# Substitutions in a minibinder against a zinc finger FPG/IleRS-type protein

Our target is a zinc finger FPG/IleRS-type domain-containing protein from Gammaproteobacteria.

Target sequence: MAEWWSLPATVADAIPDSDWALIAKARNAVNKVLEGKKETGIQKSLEAEVVLYADGALASALGKLKDELRFVLITSEARLAPLSEANGAEPTELEGLFLRVDRTSYDKCVRCWHHRADVGAVAEHPELCGRCVENITGAGERRLFA

Starting minibinder sequence: SDEEEDAEREEQLRFAIRLAATIIRKYLARRAARGGGQGPTEEEEAILRLAISLLAYYLRRYLARRQ

Predicted complex (target, then binder):
């Protein structure tokens, strides 16, 4: 009972507001690009896998989310890469942020709805991703922010 | 199963609630420290909108669970 009163601060508390502001701007920019992708058959953000190309303060802020970035962007994958690797990536409204958007080819996890490469990797749960298998059979995943 | 799907949506909603609570608490503390008479700065507004947007998304997913 007392544990609720003294729970450790979330890793979200560790992210300064200036970083959260950059993350919010990046999320808005990604959403605008995804809205334009509906003509290509990507109707929902969870059908997309995105690579964000950025350097400097923007990259540092986004990197603090680590594997939780996809839950903030609500995409099936979200990967951060240096601007030097942005060969042909499209610009966004946020200066210094470029995107690559691909339609996911992975199967959908029926529990979390993210399309993940490891769906079916655990034979006892052929329609679940590894994270969801851990959550139903173990102590649950350790969350950083998302 | 449907019960397992509800548990995952609940976990995702709890994440969004905890994030929103953290962001709001920090905002209120900062507002109080500066005398409390002004609304949020542009940065504060962007952060608050992020938290509300995520909460709204995960709440809708939670409410749209099967049944």
């Amino acid at each position: 009972m007392a544990e609720w009163w003294s729970l450790p601060a979330t890793v979200a508390d560790a992210i300064p507001d200036s970083d959260w502001a950059l993350i919010a701007k990046a999320r808005n920019a990604v959403n605008k690009v995804l809205e334009g992708k509906k003509e290509t058959g990507i109707q929902k953000s969870l059908e997309a896998e995105v690579v964000l190309y950025a350097d400097g303060a923007l990259a540092s802020a986004l990197g603090k989310l680590k594997d939780e970035l996809r839950f903030v962007l609500i995409t099936s994958e979200a990967r951060l890469a240096p601007l030097s690797e942005a060969n042909g990536a499209e610009p966004t409204e946020l200066e210094g942020l470029f995107l690559r958007v691909d339609r996911t080819s992975y199967d959908k996890c029926v529990r979390c709805w993210h399309h993940r490469a490891d769906v079916g990797a655990v034979a006892e749960h052929p329609e679940l991703c590894g994270r969801c298998v851990e959550n139903i059979t173990g102590a649950g995943e350790r969350r950083l922010f998302a | 199963s449907d019960e397992e799907e509800d548990a995952e949506r609940e976990e995702q909603l709890r994440f969004a609630i905890r994030l929103a609570a953290t962001i709001i608490r920090k905002y209120l503390a900062r507002r109080a420290a500066r005398g409390g008479g002004q609304g949020p700065t542009e940065e504060e507004e962007a952060i608050l909108r992020l938290a509300i947007s995520l909460l709204a998304y995960y709440l809708r997913r939670y409410l749209a669970r099967r049944q």

Nothing here rests on a measurement; every structure and every effect on binding is a computed prediction.

1. E8->N, in the binder's first helix, is expected to leave binding about as it is. The glutamate lies against target R111 and C112 and forms salt bridges with target R111 and R131. Asparagine gives up the charge but stays against R111, hydrogen bonding to both its backbone and its side chain. Those bonds may make up for the lost salt bridges. The starting design remains the running best.

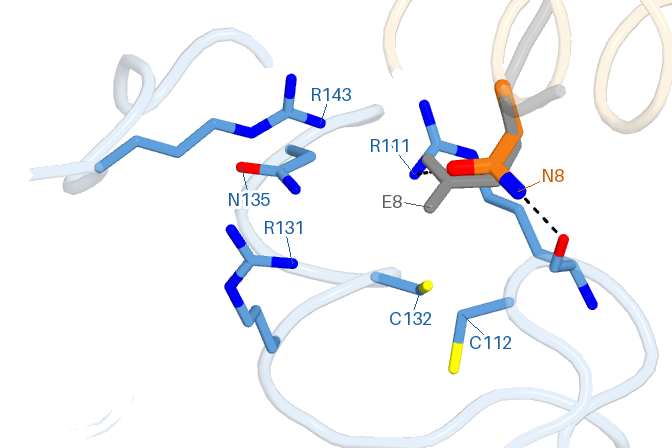
E8->N near target R111, C112 and R131, with the old side chain in gray, the new one in orange and the target's residues in blue. In every panel, a dashed line is a polar contact in that particular model; only those that persist from model to model count as bonds in the text.

2. The binder bearing A7->E is predicted to perform like the running best. This first-helix alanine only grazes target R111, and the glutamate finds no lasting partner. You might hope for a salt bridge with an arginine so near, but none appears. Binder E5 does pick up a contact with target V110, to no evident benefit, and we keep the alanine.

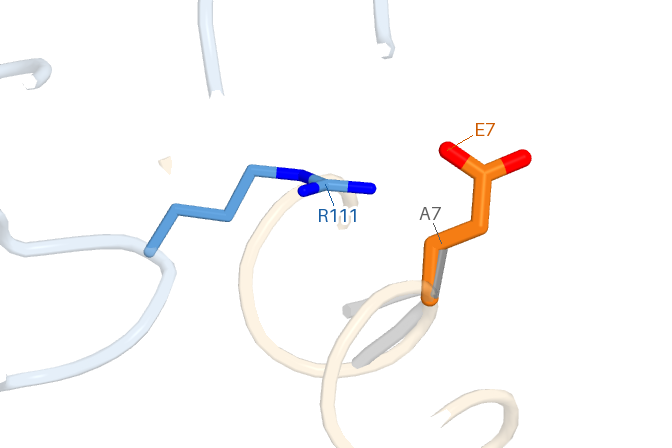
A7->E beside target R111.

3. Carrying Y57->R, the binder forms a modelled interaction that is weaker than that of the running best. The tyrosine, in the second helix, rests on I74 in a target loop. With arginine there, the binder cannot be placed reliably, so we have no new contacts to inspect. A reasonable inference is that an aromatic ring covers this nonpolar spot better than a flexible, charged side chain does. The tyrosine stays.

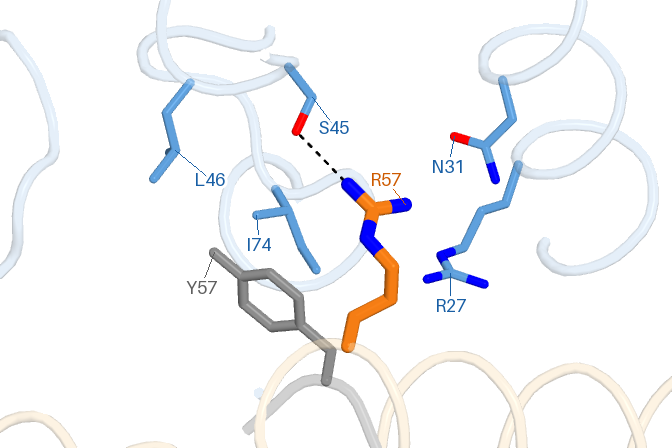
Y57->R with target R27, L46 and I74.

4. Scoring R9->I together with E11->R suggests better predicted binding. Both lie in the first helix. Binder R9 only brushes target W113, and the isoleucine has no consistent contact. Binder E11 hydrogen bonds to target N135 and forms a salt bridge with target R143; the arginine keeps the hydrogen bond, loses the bridge and brings its positive charge close to target R131. These contacts do not explain the gain, and this step cannot divide the credit. Both substitutions enter the running best.

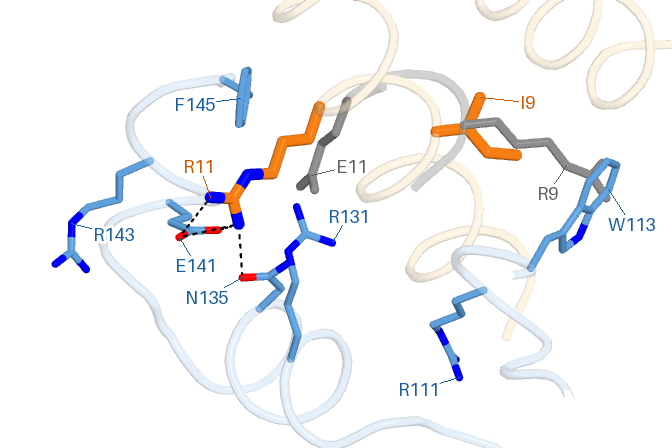
R9->I and E11->R among target W113, R131, N135 and R143.

5. Consider L19->M. Relative to the running best, the computed affinity is neither raised nor lowered. Leucine and methionine both reach from the first helix to the ring of target W20. They are nonpolar and similar in size, so they plausibly do the same job there. We stay with leucine.

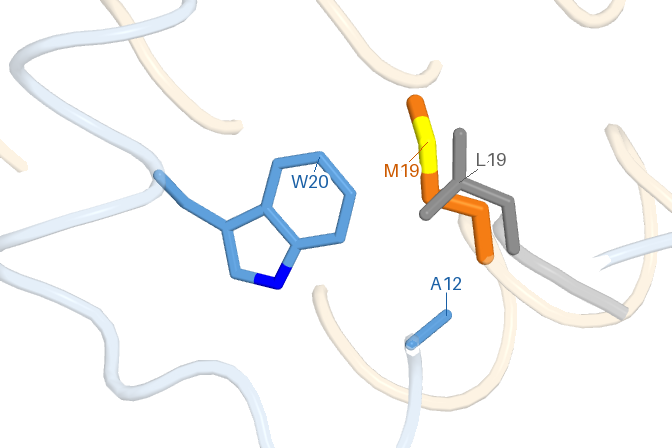
L19->M next to target A12 and W20.

6. Q12->F probably impairs binding, according to the prediction. The glutamine, in the first helix, makes only glancing contact with target F71 and C112. With phenylalanine, no dependable arrangement of the complex emerges. The rigid ring may be too bulky for the space, or the polar amide may matter, but we cannot tell which. The running best keeps its glutamine.

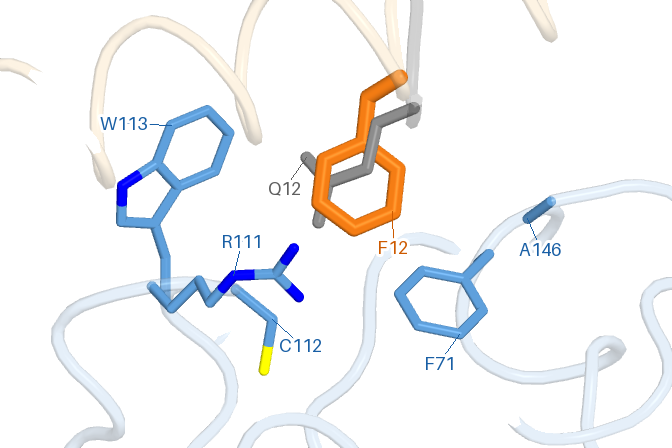
Q12->F with target F71, C112 and W113.

7. E43->Q is expected to leave binding essentially unchanged. In the second helix, either side chain leans on target A21, which suggests that this contact depends on shape more than on charge. Elsewhere, binder R11 is no longer close to the like charge of target R131, yet that brings no clear advantage. The substitution is not carried forward.

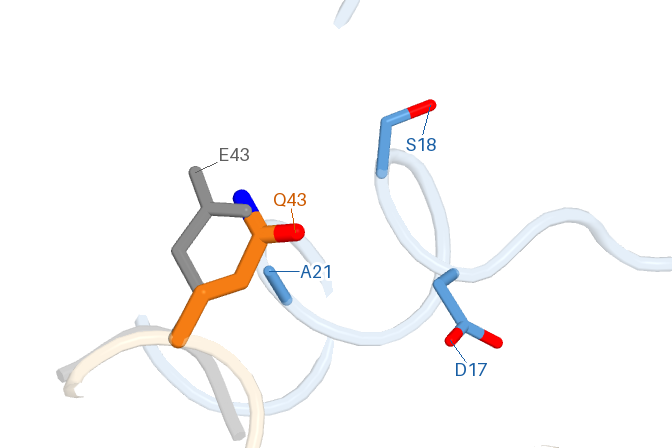
E43->Q near target D17, S18 and A21.

8. The binder bearing I9->T performs like the running best in the calculation. Neither isoleucine nor the smaller, more polar threonine holds a persistent contact with the target from this first-helix position. With so little engagement, there is presumably little for the swap to disturb. We keep isoleucine.

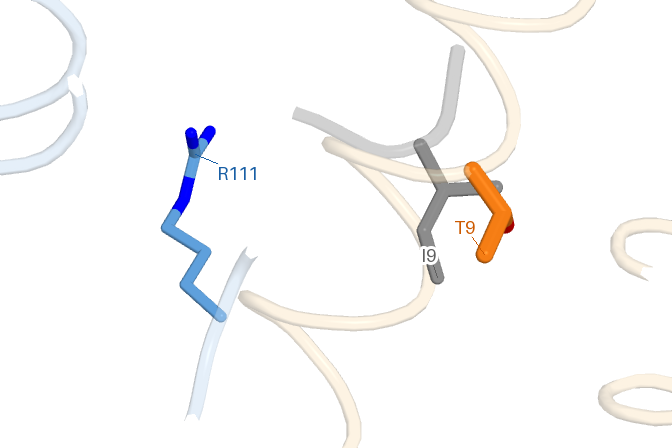
I9->T shown with target R111.

9. Carrying R14->K and L19->V, the binder forms a predicted interaction that is stronger than that of the running best. Both are first-helix substitutions. Where the arginine hardly reaches target W4, the lysine settles against it, and the valine keeps the contact that leucine has with target W20. Nearby, binder R11 gains a contact with target R143 and binder F15 with target F71, while binder L54 loses one with target I74. Smaller side chains may let the helix seat a little differently, though this step alone cannot say which matters. Both go into the running best.

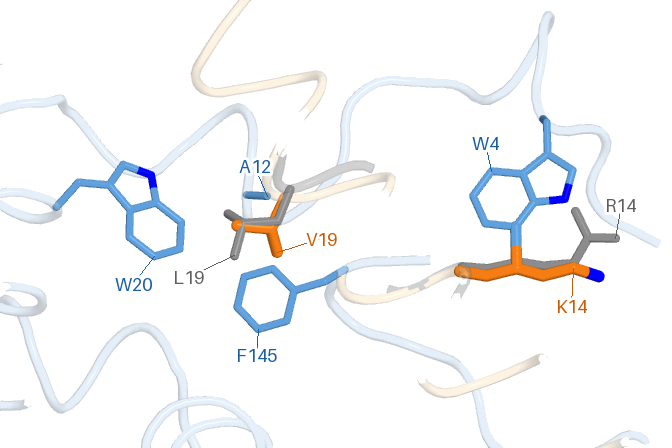
R14->K and L19->V with target W4, A12, W20 and F145.

10. Scoring Q12->M with R61->K suggests far poorer predicted binding. Binder Q12 by now rests against target F71, and methionine extends that contact to target C112 and W113. In the second helix, lysine lies on W113 just as the arginine does. Binder E8 gains a hydrogen bond to target N135 and binder I9 meets W113, but binder R11 and K14 lose their packing against target R143 and W4, respectively. Perhaps the first helix shifts unfavorably, although we cannot assign that to either substitution. Notice that a side chain can touch more of the target while the design fares worse. We keep neither.

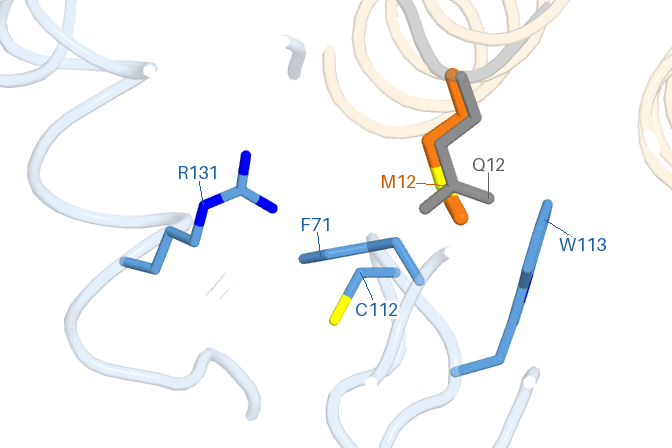
Q12->M among target F71, C112, W113 and R131.

11. Consider K14->R. The modelled affinity stays about level with that of the running best. Restoring arginine removes the contact with target W4 and puts nothing steady in its place, so that contact seems dispensable. This variant also separates the pair from step 9: it holds its ground with valine and without lysine, which points to L19->V as the likelier source of that gain. The running best retains K14.

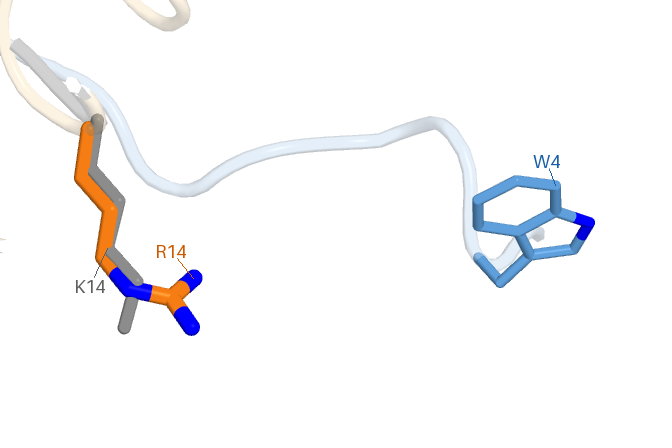
K14->R beside target W4.

12. F15->R combined with I47->R probably impairs binding, and the predicted loss is large. Binder F15, in the first helix, sits against target F71 and F145. Binder I47, in the second, lies across target D17, W20 and A21. With two arginines, the binder has no trustworthy position on the target. Putting charges into two largely nonpolar contacts is a likely cause, even with an aspartate near one of them, but either substitution could account for most of the damage. Both are dropped.

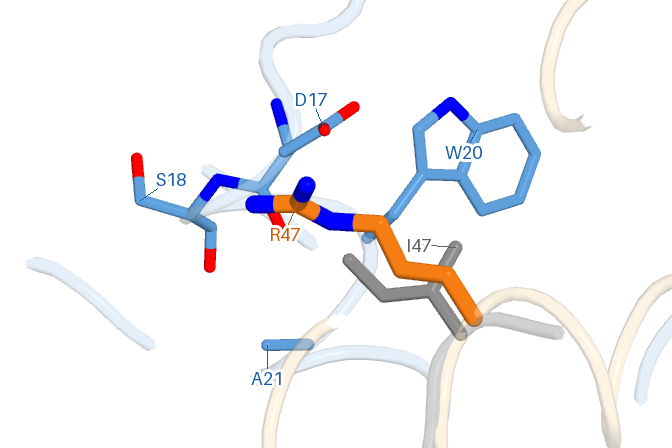
I47->R, with the variant laid onto the earlier design's pose, near target D17, S18, W20 and A21.

13. R11->E is expected to weaken binding greatly. In the running best, the arginine lies against target N135 and R143, despite the positive charges of target R111 and R143 close by. Glutamate looks like the natural match, yet here it makes no stable contact. Binder R18 also loses a hydrogen bond to the backbone of target P8, and binder T22 comes away from target A12. The long arginine may help hold the first helix in place, something charge alone would not tell you. This supports E11->R as a contributor in step 4, and the arginine stays.

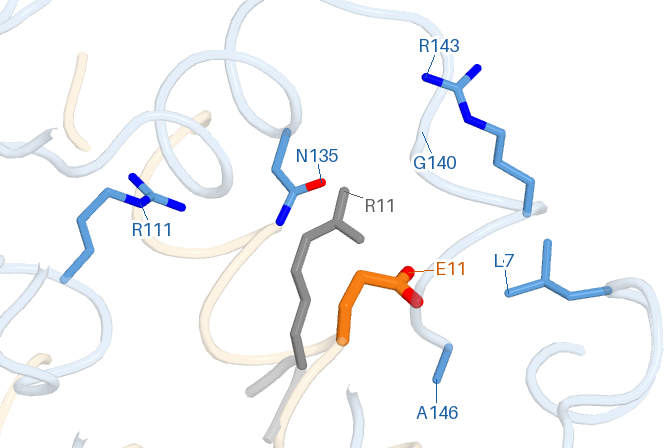
R11->E with target R111, N135 and R143.

14. The binder bearing K26->H is predicted to outperform the running best. The lysine, late in the first helix, touches target D13 and hydrogen bonds to the backbones of target D13 and I15. Histidine instead lies against target D17 and hydrogen bonds to it. Binder F15 gains a contact with target V72, while binder K14 parts from target W4 and binder T22 from target D13. A compact ring that both packs and hydrogen bonds may suit this acidic edge better than a flexible lysine. Histidine joins the running best.

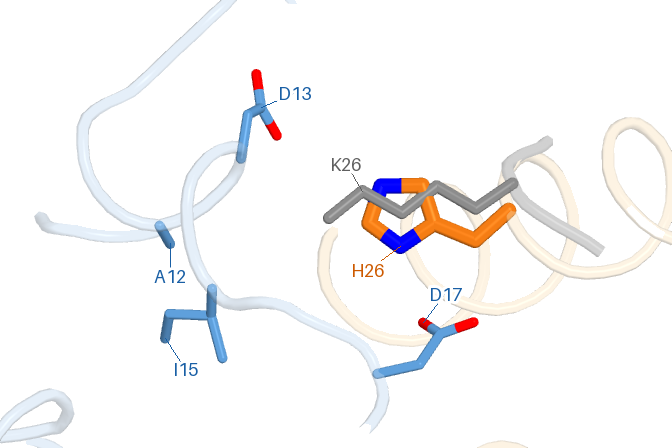
K26->H near target A12, D13, I15 and D17.

15. Carrying R11->D and Y57->L, the binder forms a computed interaction far weaker than that of the running best. Beforehand, binder R11 sits near the like charges of target R131 and R143, and binder Y57 covers target I74. Afterward, the placement is too uncertain to read contacts from. The result echoes steps 13 and 3, where an acid at position 11 and the loss of the ring at position 57 each fare poorly, but we cannot separate their shares here. Neither substitution is kept.

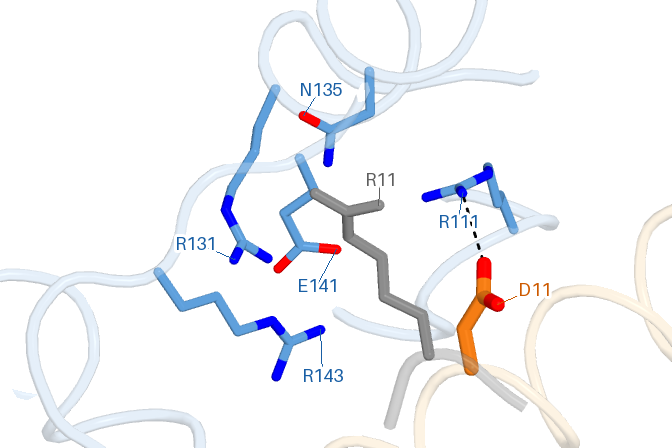
R11->D among target R111, R131, N135, E141 and R143.

16. Scoring R61->Q suggests better predicted binding. The arginine, late in the second helix, rests on target W113, whereas the glutamine has no regular contact with the target. The gains appear in the first helix: binder E8 and Q12 now meet W113, and binder K14 hydrogen bonds to the backbone of target E3. One reading is that removing a long, positive side chain lets the first helix settle better around that tryptophan. The glutamine is carried forward.

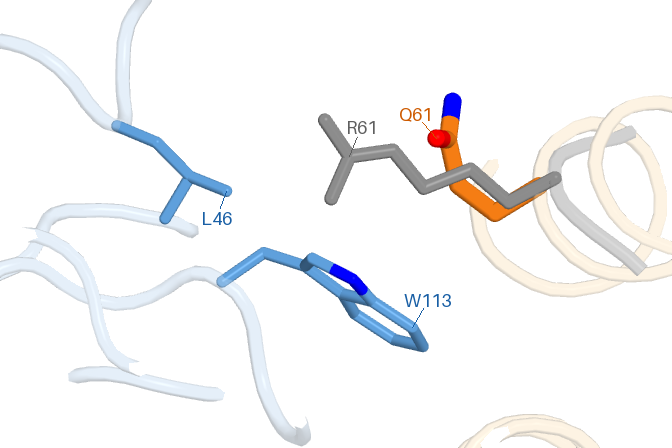
R61->Q with target L46 and W113.

The design from step 16 is the best of the series, and its predicted binding is far better than that of the start. It carries R9->I, E11->R, R14->K, L19->V, K26->H and R61->Q, and its interface is modelled with confidence.

Final sequence: SDEEEDAEIERQLKFAIRVAATIIRHYLARRAARGGGQGPTEEEEAILRLAISLLAYYLRQYLARRQ

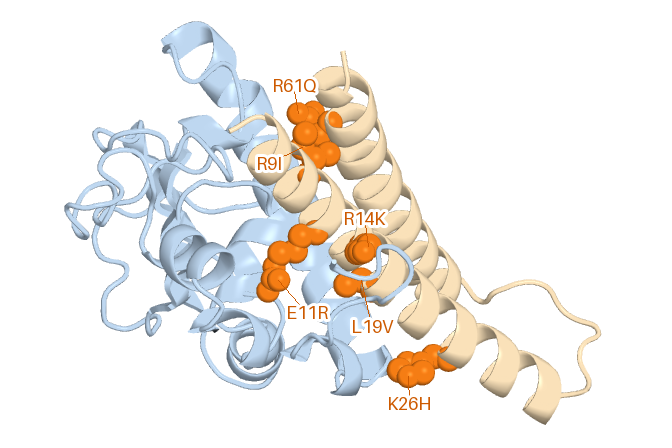
The whole final complex, with the target in pale blue, the binder in pale orange and the side chains that differ from the start as orange spheres.

So what does this target want? The predictions favor a nonpolar face built from both binder helices. Binder F15 lies among target F71, V72 and F145; binder V19, I23, I47 and L50 gather around target W20; and binder L54 and Y57 cover target V72 and I74, respectively. Valine appears preferable to leucine or methionine at binder position 19, and tyrosine to arginine at 57. Binder positions 23, 50 and 54 are never varied, so their roles are inferred from the structure alone.

Around that face, the predictions favor histidine at binder position 26, paired with target D17, and neutral glutamine over arginine at 61. They favor keeping binder Q12, which in the final model touches target W113 and hydrogen bonds to the backbone of target C112. They also favor arginine at binder position 11, which ends up in a salt bridge with target E141 and a hydrogen bond to the backbone of target F145, despite its positive neighbors. Binder positions 7, 8, 9, 14 and 43 tolerate the single substitutions tried.

The things to avoid, by these predictions, are an acid at binder position 11, phenylalanine at 12 and arginine at 57, along with arginines at 15 and 47 together, or methionine at 12 paired with lysine at 61.